Student: How does a small helical binder grip a surface where alanines, glycines and an isoleucine lie among polar and charged side chains? The target is a bacterial dinitrogenase iron-molybdenum cofactor biosynthesis domain-containing protein, and the design is a 67-residue minibinder.

Target sequence: MKIAITAQGQTPQSTVDPRFGRAAWLLIHDDCDNSWESIDNIAGRDTAHGAGIQAAQKVADHGVEALITGAIGPKAFTSLTAGRIRIYHGATGTAQEALAAFKAGKLKEASEQDATGGV

Starting binder sequence: SAFRKAFRKFLNILVSLEKNRGKFPSEEALKKAKREAVKEHIKKVRKENPKVADELIKDMKKVLADD

Predicted starting complex, target first:
Amino acid sequence: MKIAITAQGQTPQSTVDPRFGRAAWLLIHDDCDNSWESIDNIAGRDTAHGAGIQAAQKVADHGVEALITGAIGPKAFTSLTAGRIRIYHGATGTAQEALAAFKAGKLKEASEQDATGGV
Amino acid sequence: SAFRKAFRKFLNILVSLEKNRGKFPSEEALKKAKREAVKEHIKKVRKENPKVADELIKDMKKVLADD
Repeated sequence: MKIAITAQGQTPQSTVDPRFGRAAWLLIHDDCDNSWESIDNIAGRDTAHGAGIQAAQKVADHGVEALITGAIGPKAFTSLTAGRIRIYHGATGTAQEALAAFKAGKLKEASEQDATGGV
Repeated sequence: SAFRKAFRKFLNILVSLEKNRGKFPSEEALKKAKREAVKEHIKKVRKENPKVADELIKDMKKVLADD
């Protein structure tokens, strides 16, 4: 299972980025080998249009099944859910701590009503 | 899976057109270009896997409607 987490830095000890589409980094955790991959989203952060769908495209390209983030906007929510990616919102702390909270069942899956963020 | 692969390419098409939005004279022209490129992608997917194309059409309508 591959899980994406939005982060302010490129390591699992980095703070979760509360934004999805404009997050600085996308961290991918692979449950098969407990490995981490970091994906630079800094250029996507500055885009004027389509930041949410561009970030969704990056998540989908890496075969991600679940996304952990702070907040998510309506366009990103629609794109990810259409792609069969489950979304868990309200994450805080480090990416490693957010992953642990997800695995402990402590994060809520986002609904369409929850997708009110800017991206 | 064949669906996930087809959906990823759909997103790649939208992102590529969005990154080139400055080449379009209007928002309407960009939206038209997106619809035409998506129709062409669906044709290719349908040749390989008609059931995947049917699934893709449903989900793509949701993504395009949020434009």

Tutor: It has to cover nonpolar patches while leaving polar groups either a partner or access to water. All structures and outcomes here are computed rather than measured, so real binding may differ. Each candidate is compared with the parent sequence, meaning the best design so far.

Student: Does R21N+D66Y represent an improvement in binding?

Tutor: No, a regression is predicted. In the parent sequence, binder Arg21 on helix 1 rests against target His49, while Asp66 on helix 3 meets target Lys75 and hydrogen-bonds to Thr78. Asparagine has less reach and tyrosine removes a charge near the lysine, but the candidate has no reliable pose to show which matters.

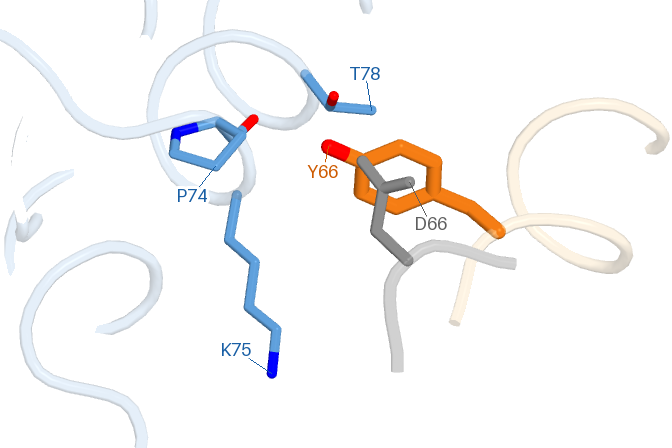
D66Y is overlaid on the earlier design's pose near target Lys75 and Thr78, with the old side chain gray, the new one orange and target residues blue. In every panel, a dashed line is a polar contact in that particular model; some don't hold up in repeat predictions, and the text doesn't count them.

Student: Does F3Y+R21T make the binder stick better?

Tutor: No, it is expected to bind worse. Binder Phe3 and Arg21 lie at opposite ends of helix 1, against target Arg84 and His49 respectively. Adding a hydroxyl to one or shortening the other could unsettle the helix, though the new contacts are uncertain.

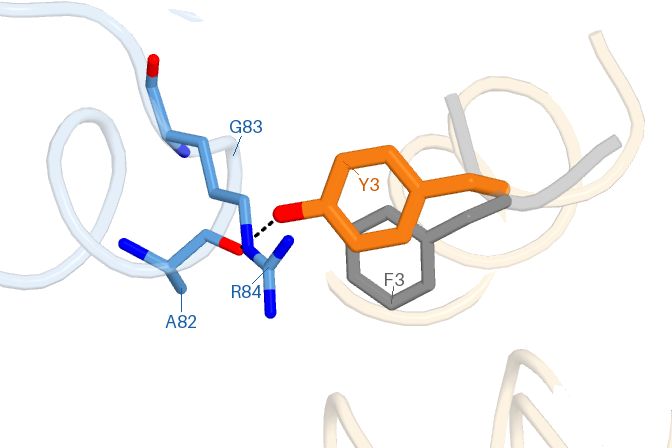
F3Y is shown with target Ala82, Gly83 and Arg84.

Student: Would L11S bind better or worse than the parent sequence?

Tutor: Far worse, by prediction. Binder Leu11 sits midway along helix 1 against target Gln57, and with serine there, no dependable binding arrangement emerges. A small polar side chain probably leaves a gap where leucine supplies nonpolar bulk.

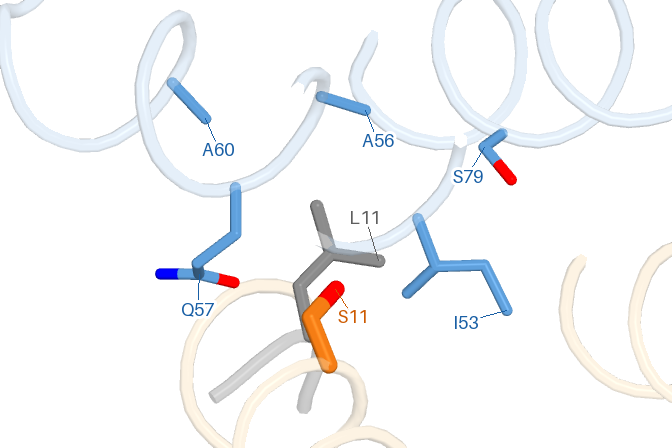
L11S is shown with target Ile53, Ala56, Gln57 and Ala60.

Student: Explain what V15Q+K62L does to binding.

Tutor: It is predicted to impair binding. Binder Val15 on helix 1 nestles against target Gln54 and Gln57, whereas Lys62 on helix 3 only grazes target Thr78. That makes the longer, polar glutamine the likelier problem, but the mutations come together and the candidate's placement is unresolved.

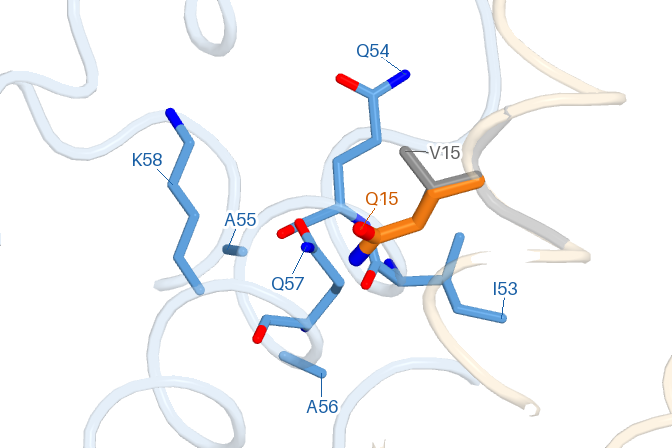
V15Q is overlaid on the earlier design's pose near target Ile53, Gln54 and Gln57.

Student: Is F7Y+R8Y an improvement?

Tutor: No, the computed result is a regression. On helix 1, binder Phe7 covers target Ser79, Ala82 and Gly83, and Arg8 lies against target Ala60 and Asp61. Two tyrosines might crowd this area, or losing a positive charge near the aspartate might hurt. There is no trustworthy pose to decide between them.

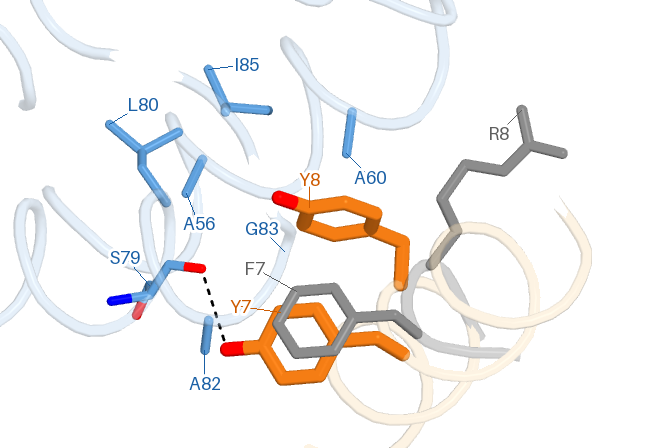
F7Y+R8Y is shown with target Ala60, Ser79, Ala82 and Gly83.

Student: Does F3V help the binder stick?

Tutor: No, predicted binding stays roughly where it was. Valine only brushes target Arg84, which the phenylalanine ring leans on. However, binder Arg4 now packs against Arg84 and hydrogen-bonds to the backbone of target Val64, and binder Glu55 forms a salt bridge with Arg84. These may compensate for the lost ring. The parent sequence keeps Phe3.

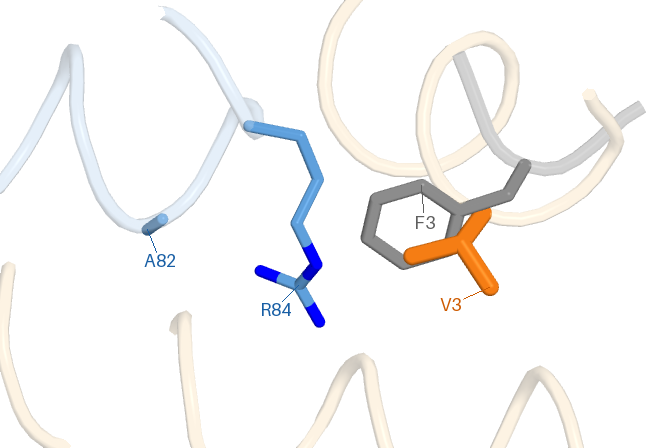
F3V is shown with target Ala82 and Arg84.

Student: Would D59T+K62L bind better or worse?

Tutor: Neither; the prediction is about the same. On helix 3, binder Thr59 keeps the contact with target Ala82 but loses aspartate's salt bridge to Arg84, which binder Glu55 takes up. Leu62 settles against target Thr78, while binder Asp66 loses its hydrogen bond there. Gains and losses seem to cancel, and neither mutation is kept.

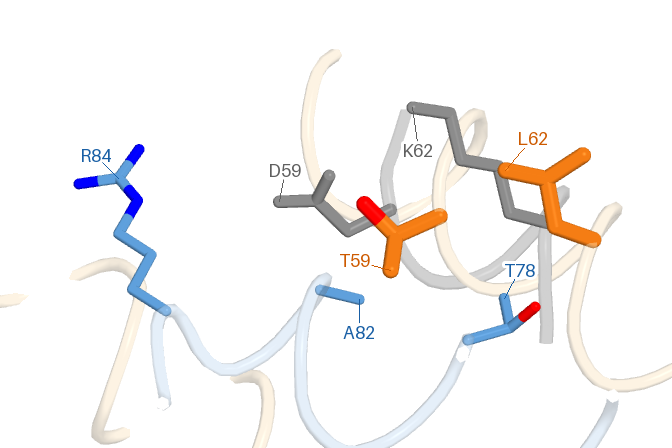
D59T+K62L is shown with target Thr78, Ala82 and Arg84.

Student: What does R8Y+D66K do to binding?

Tutor: It impairs modelled binding. The binder loses a positive charge beside target Asp61 and turns a negative charge positive beside target Lys75. Either could be unfavorable, but without a settled pose this is only inference.

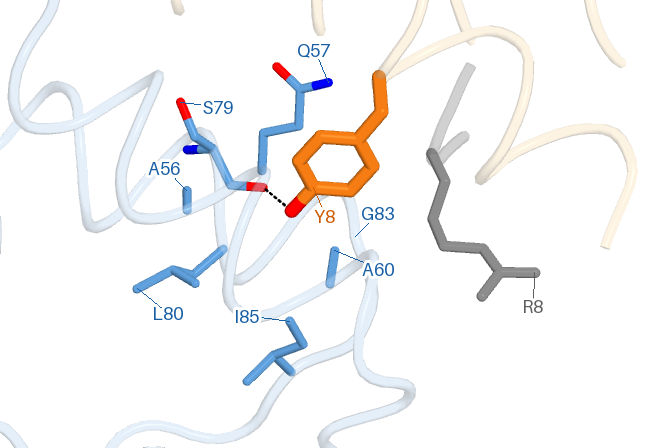
R8Y is shown with target Ala56, Gln57 and Ala60.

Student: Does K19N represent an improvement?

Tutor: No, binding is predicted to be neither better nor worse. Both lysine and asparagine at this helix 1 position merely skim target Gln54, so little seems at stake. Binder Glu18 loses its packing against target His49 at no evident cost. The starting design remains the parent sequence.

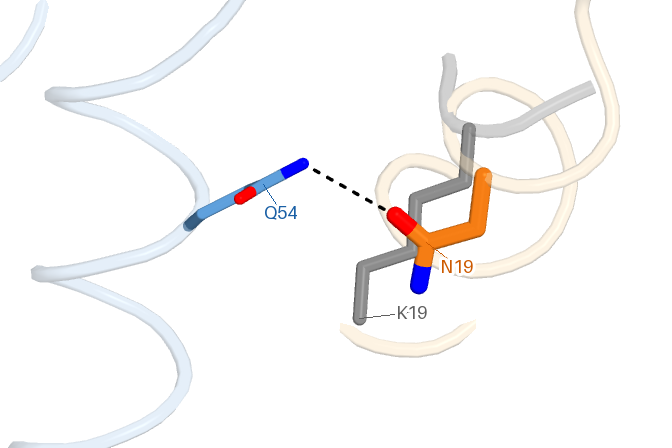
K19N is shown with target Gln54.

Student: Does R4D+V15Y make the binder stick better?

Tutor: No, it is expected to weaken binding. Binder Arg4 on helix 1 hydrogen-bonds to the backbone of target Arg84, a role that short, acidic aspartate is unlikely to fill. Tyrosine may also be too large for Val15's place beside target Gln54 and Gln57. The new contacts cannot be assigned reliably.

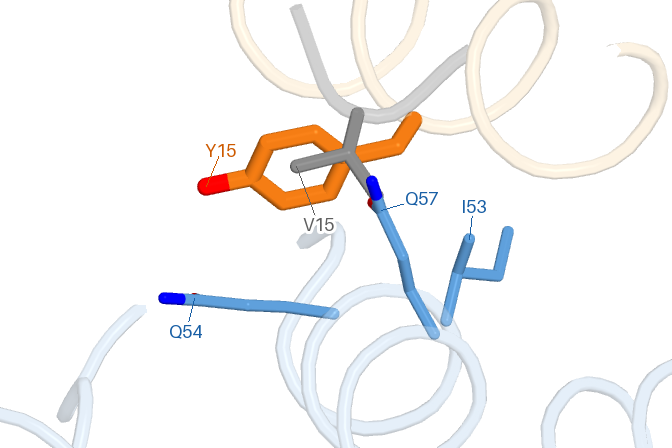
V15Y is shown with target Ile53, Gln54 and Gln57.

Student: Would D67Q bind better or worse than the parent sequence?

Tutor: Far better, according to the prediction. The binder's last residue, in a loop, shifts from a faint contact with target Lys75 to a faint one with Ile53, and binder Asp66 loses its hydrogen bond to target Thr78. These contacts do not explain the gain, though a neutral amide may be easier to hold near isoleucine than a charge. D67Q joins the parent sequence.

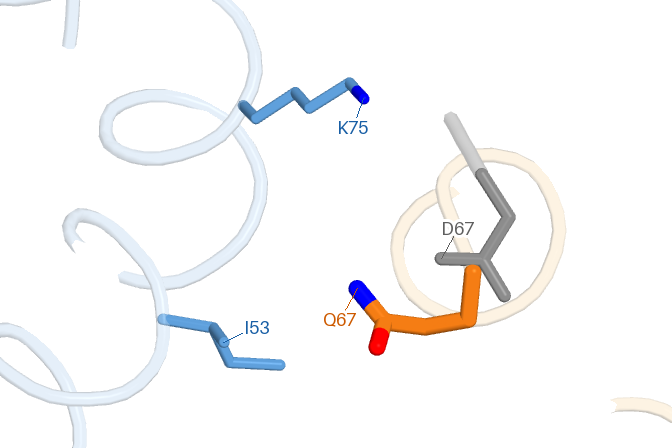
D67Q is shown with target Ile53 and Lys75.

Student: Explain what V15Y does by itself.

Tutor: It is predicted to impair binding severely. In the new parent sequence, binder Val15 fits among target Ile53, Gln54 and Gln57, and with tyrosine the binder finds no convincing placement. This single mutation suggests that the space suits a compact side chain and cannot take a large ring.

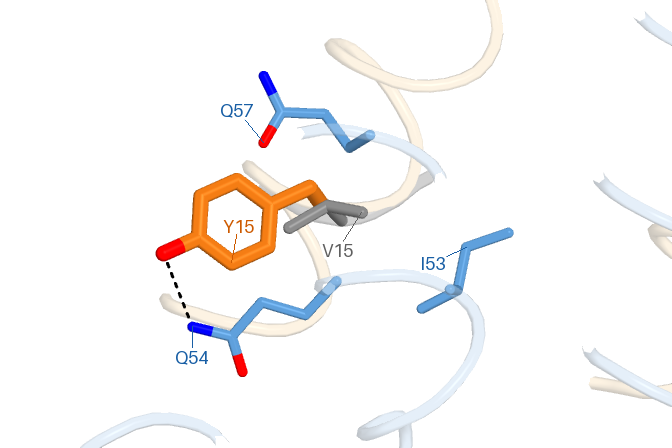
V15Y is shown beside target Ile53, Gln54 and Gln57.

Student: Is F7Y+N12R an improvement in binding?

Tutor: Yes, a predicted improvement. Binder Tyr7 keeps the ring against target Ala82 and Gly83 and adds a hydrogen bond to the backbone of Ser79. Further along helix 1, Arg12 gives up asparagine's hydrogen bond to target Gln57, but still lies against it and reaches Asp61 for a salt bridge. Binder Phe3 and Leu11 lose contact with target Gly83 and Ala56 respectively. Either new polar link could account for the gain, and both mutations carry forward. R8Y now looks the likelier liability in F7Y+R8Y.

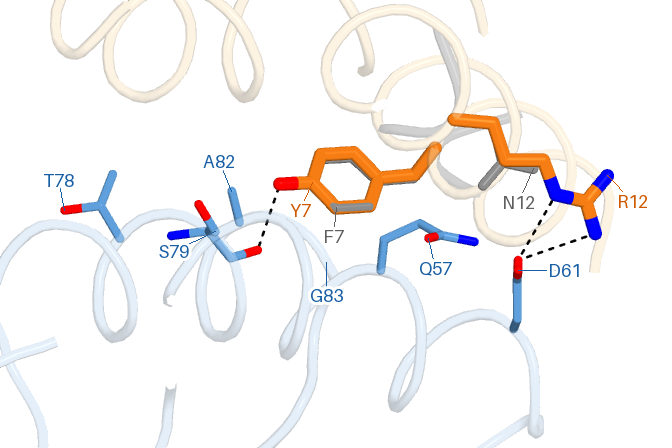
F7Y+N12R is shown with target Gln57, Asp61, Ser79, Ala82 and Gly83.

Student: Does R4H+V15Q give a better grip on the target?

Tutor: No, computed binding is far worse. Binder position 4 trades one marginal contact, with target Glu65, for another, with Gly83. Gln15 still meets target Gln54 and Gln57 but loses valine's contact with Ile53. Extra packing by binder Phe3, Tyr7 and Leu11 does not rescue the candidate. Losing the nonpolar pairing with isoleucine is a plausible cause, although R4H may contribute.

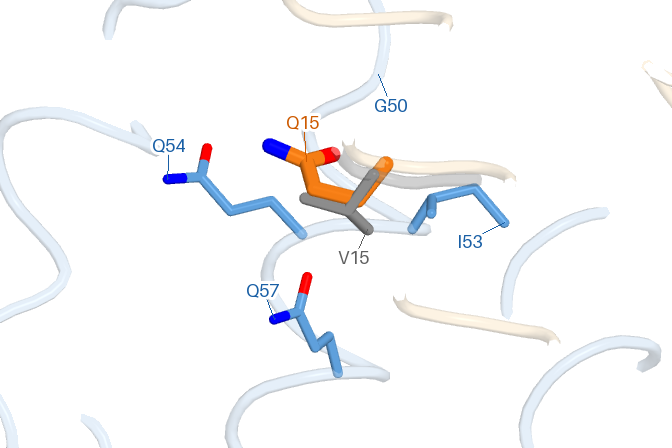
V15Q is shown with target Gly50, Ile53, Gln54 and Gln57.

Student: Would Y7F+R21T bind better or worse?

Tutor: Much worse than the parent sequence, by prediction. Phenylalanine lacks the hydroxyl that bonds to the backbone of target Ser79, and threonine may fall short of target His49. No firm pose emerges, so the blame cannot be divided.

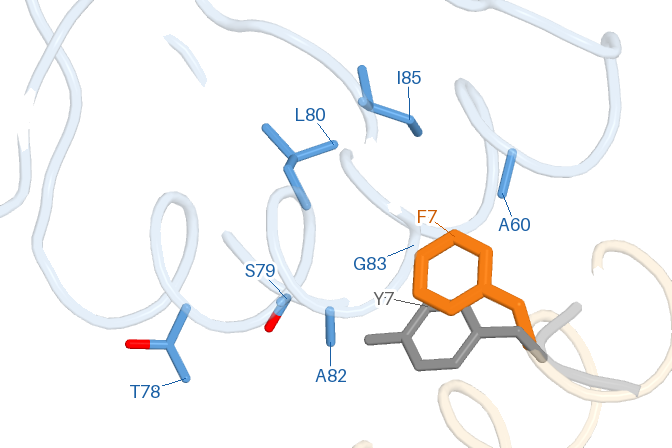
Y7F is shown with target Ser79, Ala82 and Gly83.

Student: Explain what D59A+M60S does to binding.

Tutor: It is expected to enhance binding. On helix 3, binder Ala59 touches target Ala82 as aspartate does, and neither methionine nor serine at position 60 has a lasting target contact. Binder Phe3 gains packing against target Gly83, and Arg4 against target Arg84. A methyl group may suit the target's alanine better than a carboxylate, but an indirect effect of Ser60 is also possible. Both mutations are kept.

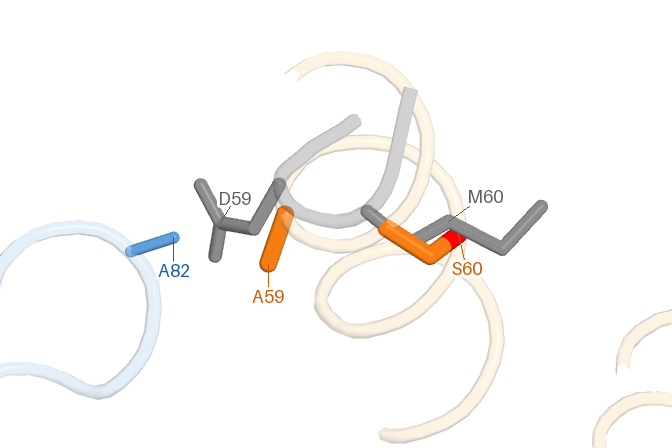
D59A+M60S is shown with target Ala82.

Student: Does F3Y+E18L represent an improvement?

Tutor: No, modelled binding is neither better nor worse. Binder Tyr3 stays against target Arg84 and exchanges packing on Gly83 for a hydrogen bond to the backbone of Ala82. On helix 1, Leu18 covers target His49, Gly50 and Gln54, where glutamate makes little contact. Binder Asp66 also regains its hold on target Thr78. However, binder Val15, Ala59 and Val63 lose their packing against target Ile53, Ala82 and Thr78 respectively, which may offset the gains. The parent sequence stands.

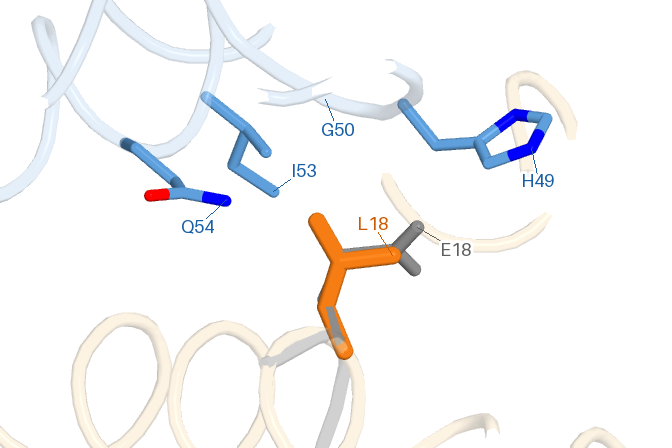
E18L is shown with target His49, Gly50, Ile53 and Gln54.

Student: Which design is best overall?

Tutor: It is the one carrying F7Y+N12R+D59A+M60S+D67Q, which has a confidently modelled interface and is predicted to bind far better than the start.

Final binder sequence: SAFRKAYRKFLRILVSLEKNRGKFPSEEALKKAKREAVKEHIKKVRKENPKVADELIKASKKVLADQ

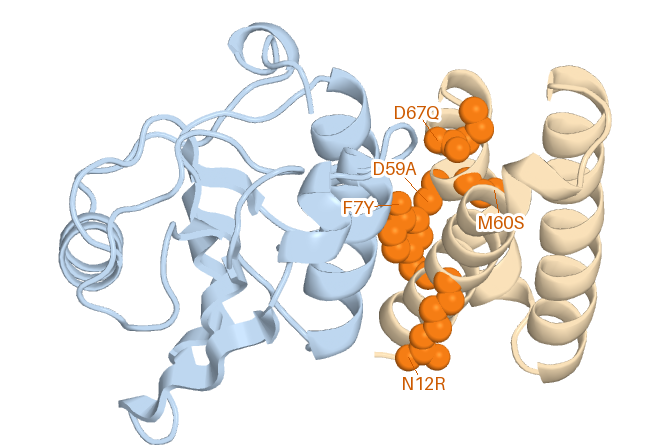
The final complex shows the target in pale blue and the binder in pale orange, with side chains that differ from the start as orange spheres.

Student: What does this target want from a binder?

Tutor: The predictions favor a nonpolar center on helix 1, with Leu11, Leu14 and compact Val15 gathered around target Ile53. Beside it, they favor tyrosine at position 7, lying over target Ala82 and Gly83 and bonding to the Ser79 backbone, together with arginines at 8 and 12 near target Asp61. At the ends, binder Phe3 and Arg4 meet target Arg84, and Arg21 meets target His49. Position 3 tolerates valine, whereas every candidate replacing Arg4, Arg8 or Arg21 fares worse, though always alongside another mutation.

Helix 3 adds support through Glu55 and Asp66 near target Arg84 and Lys75, and small nonpolar Ala59 and Val63 against target Ala82 and Thr78. At position 67, neutral glutamine is strongly favored over aspartate. The predictions argue most clearly against a small polar residue at position 11 and a bulky ring at 15, and probably against glutamine at 15 too.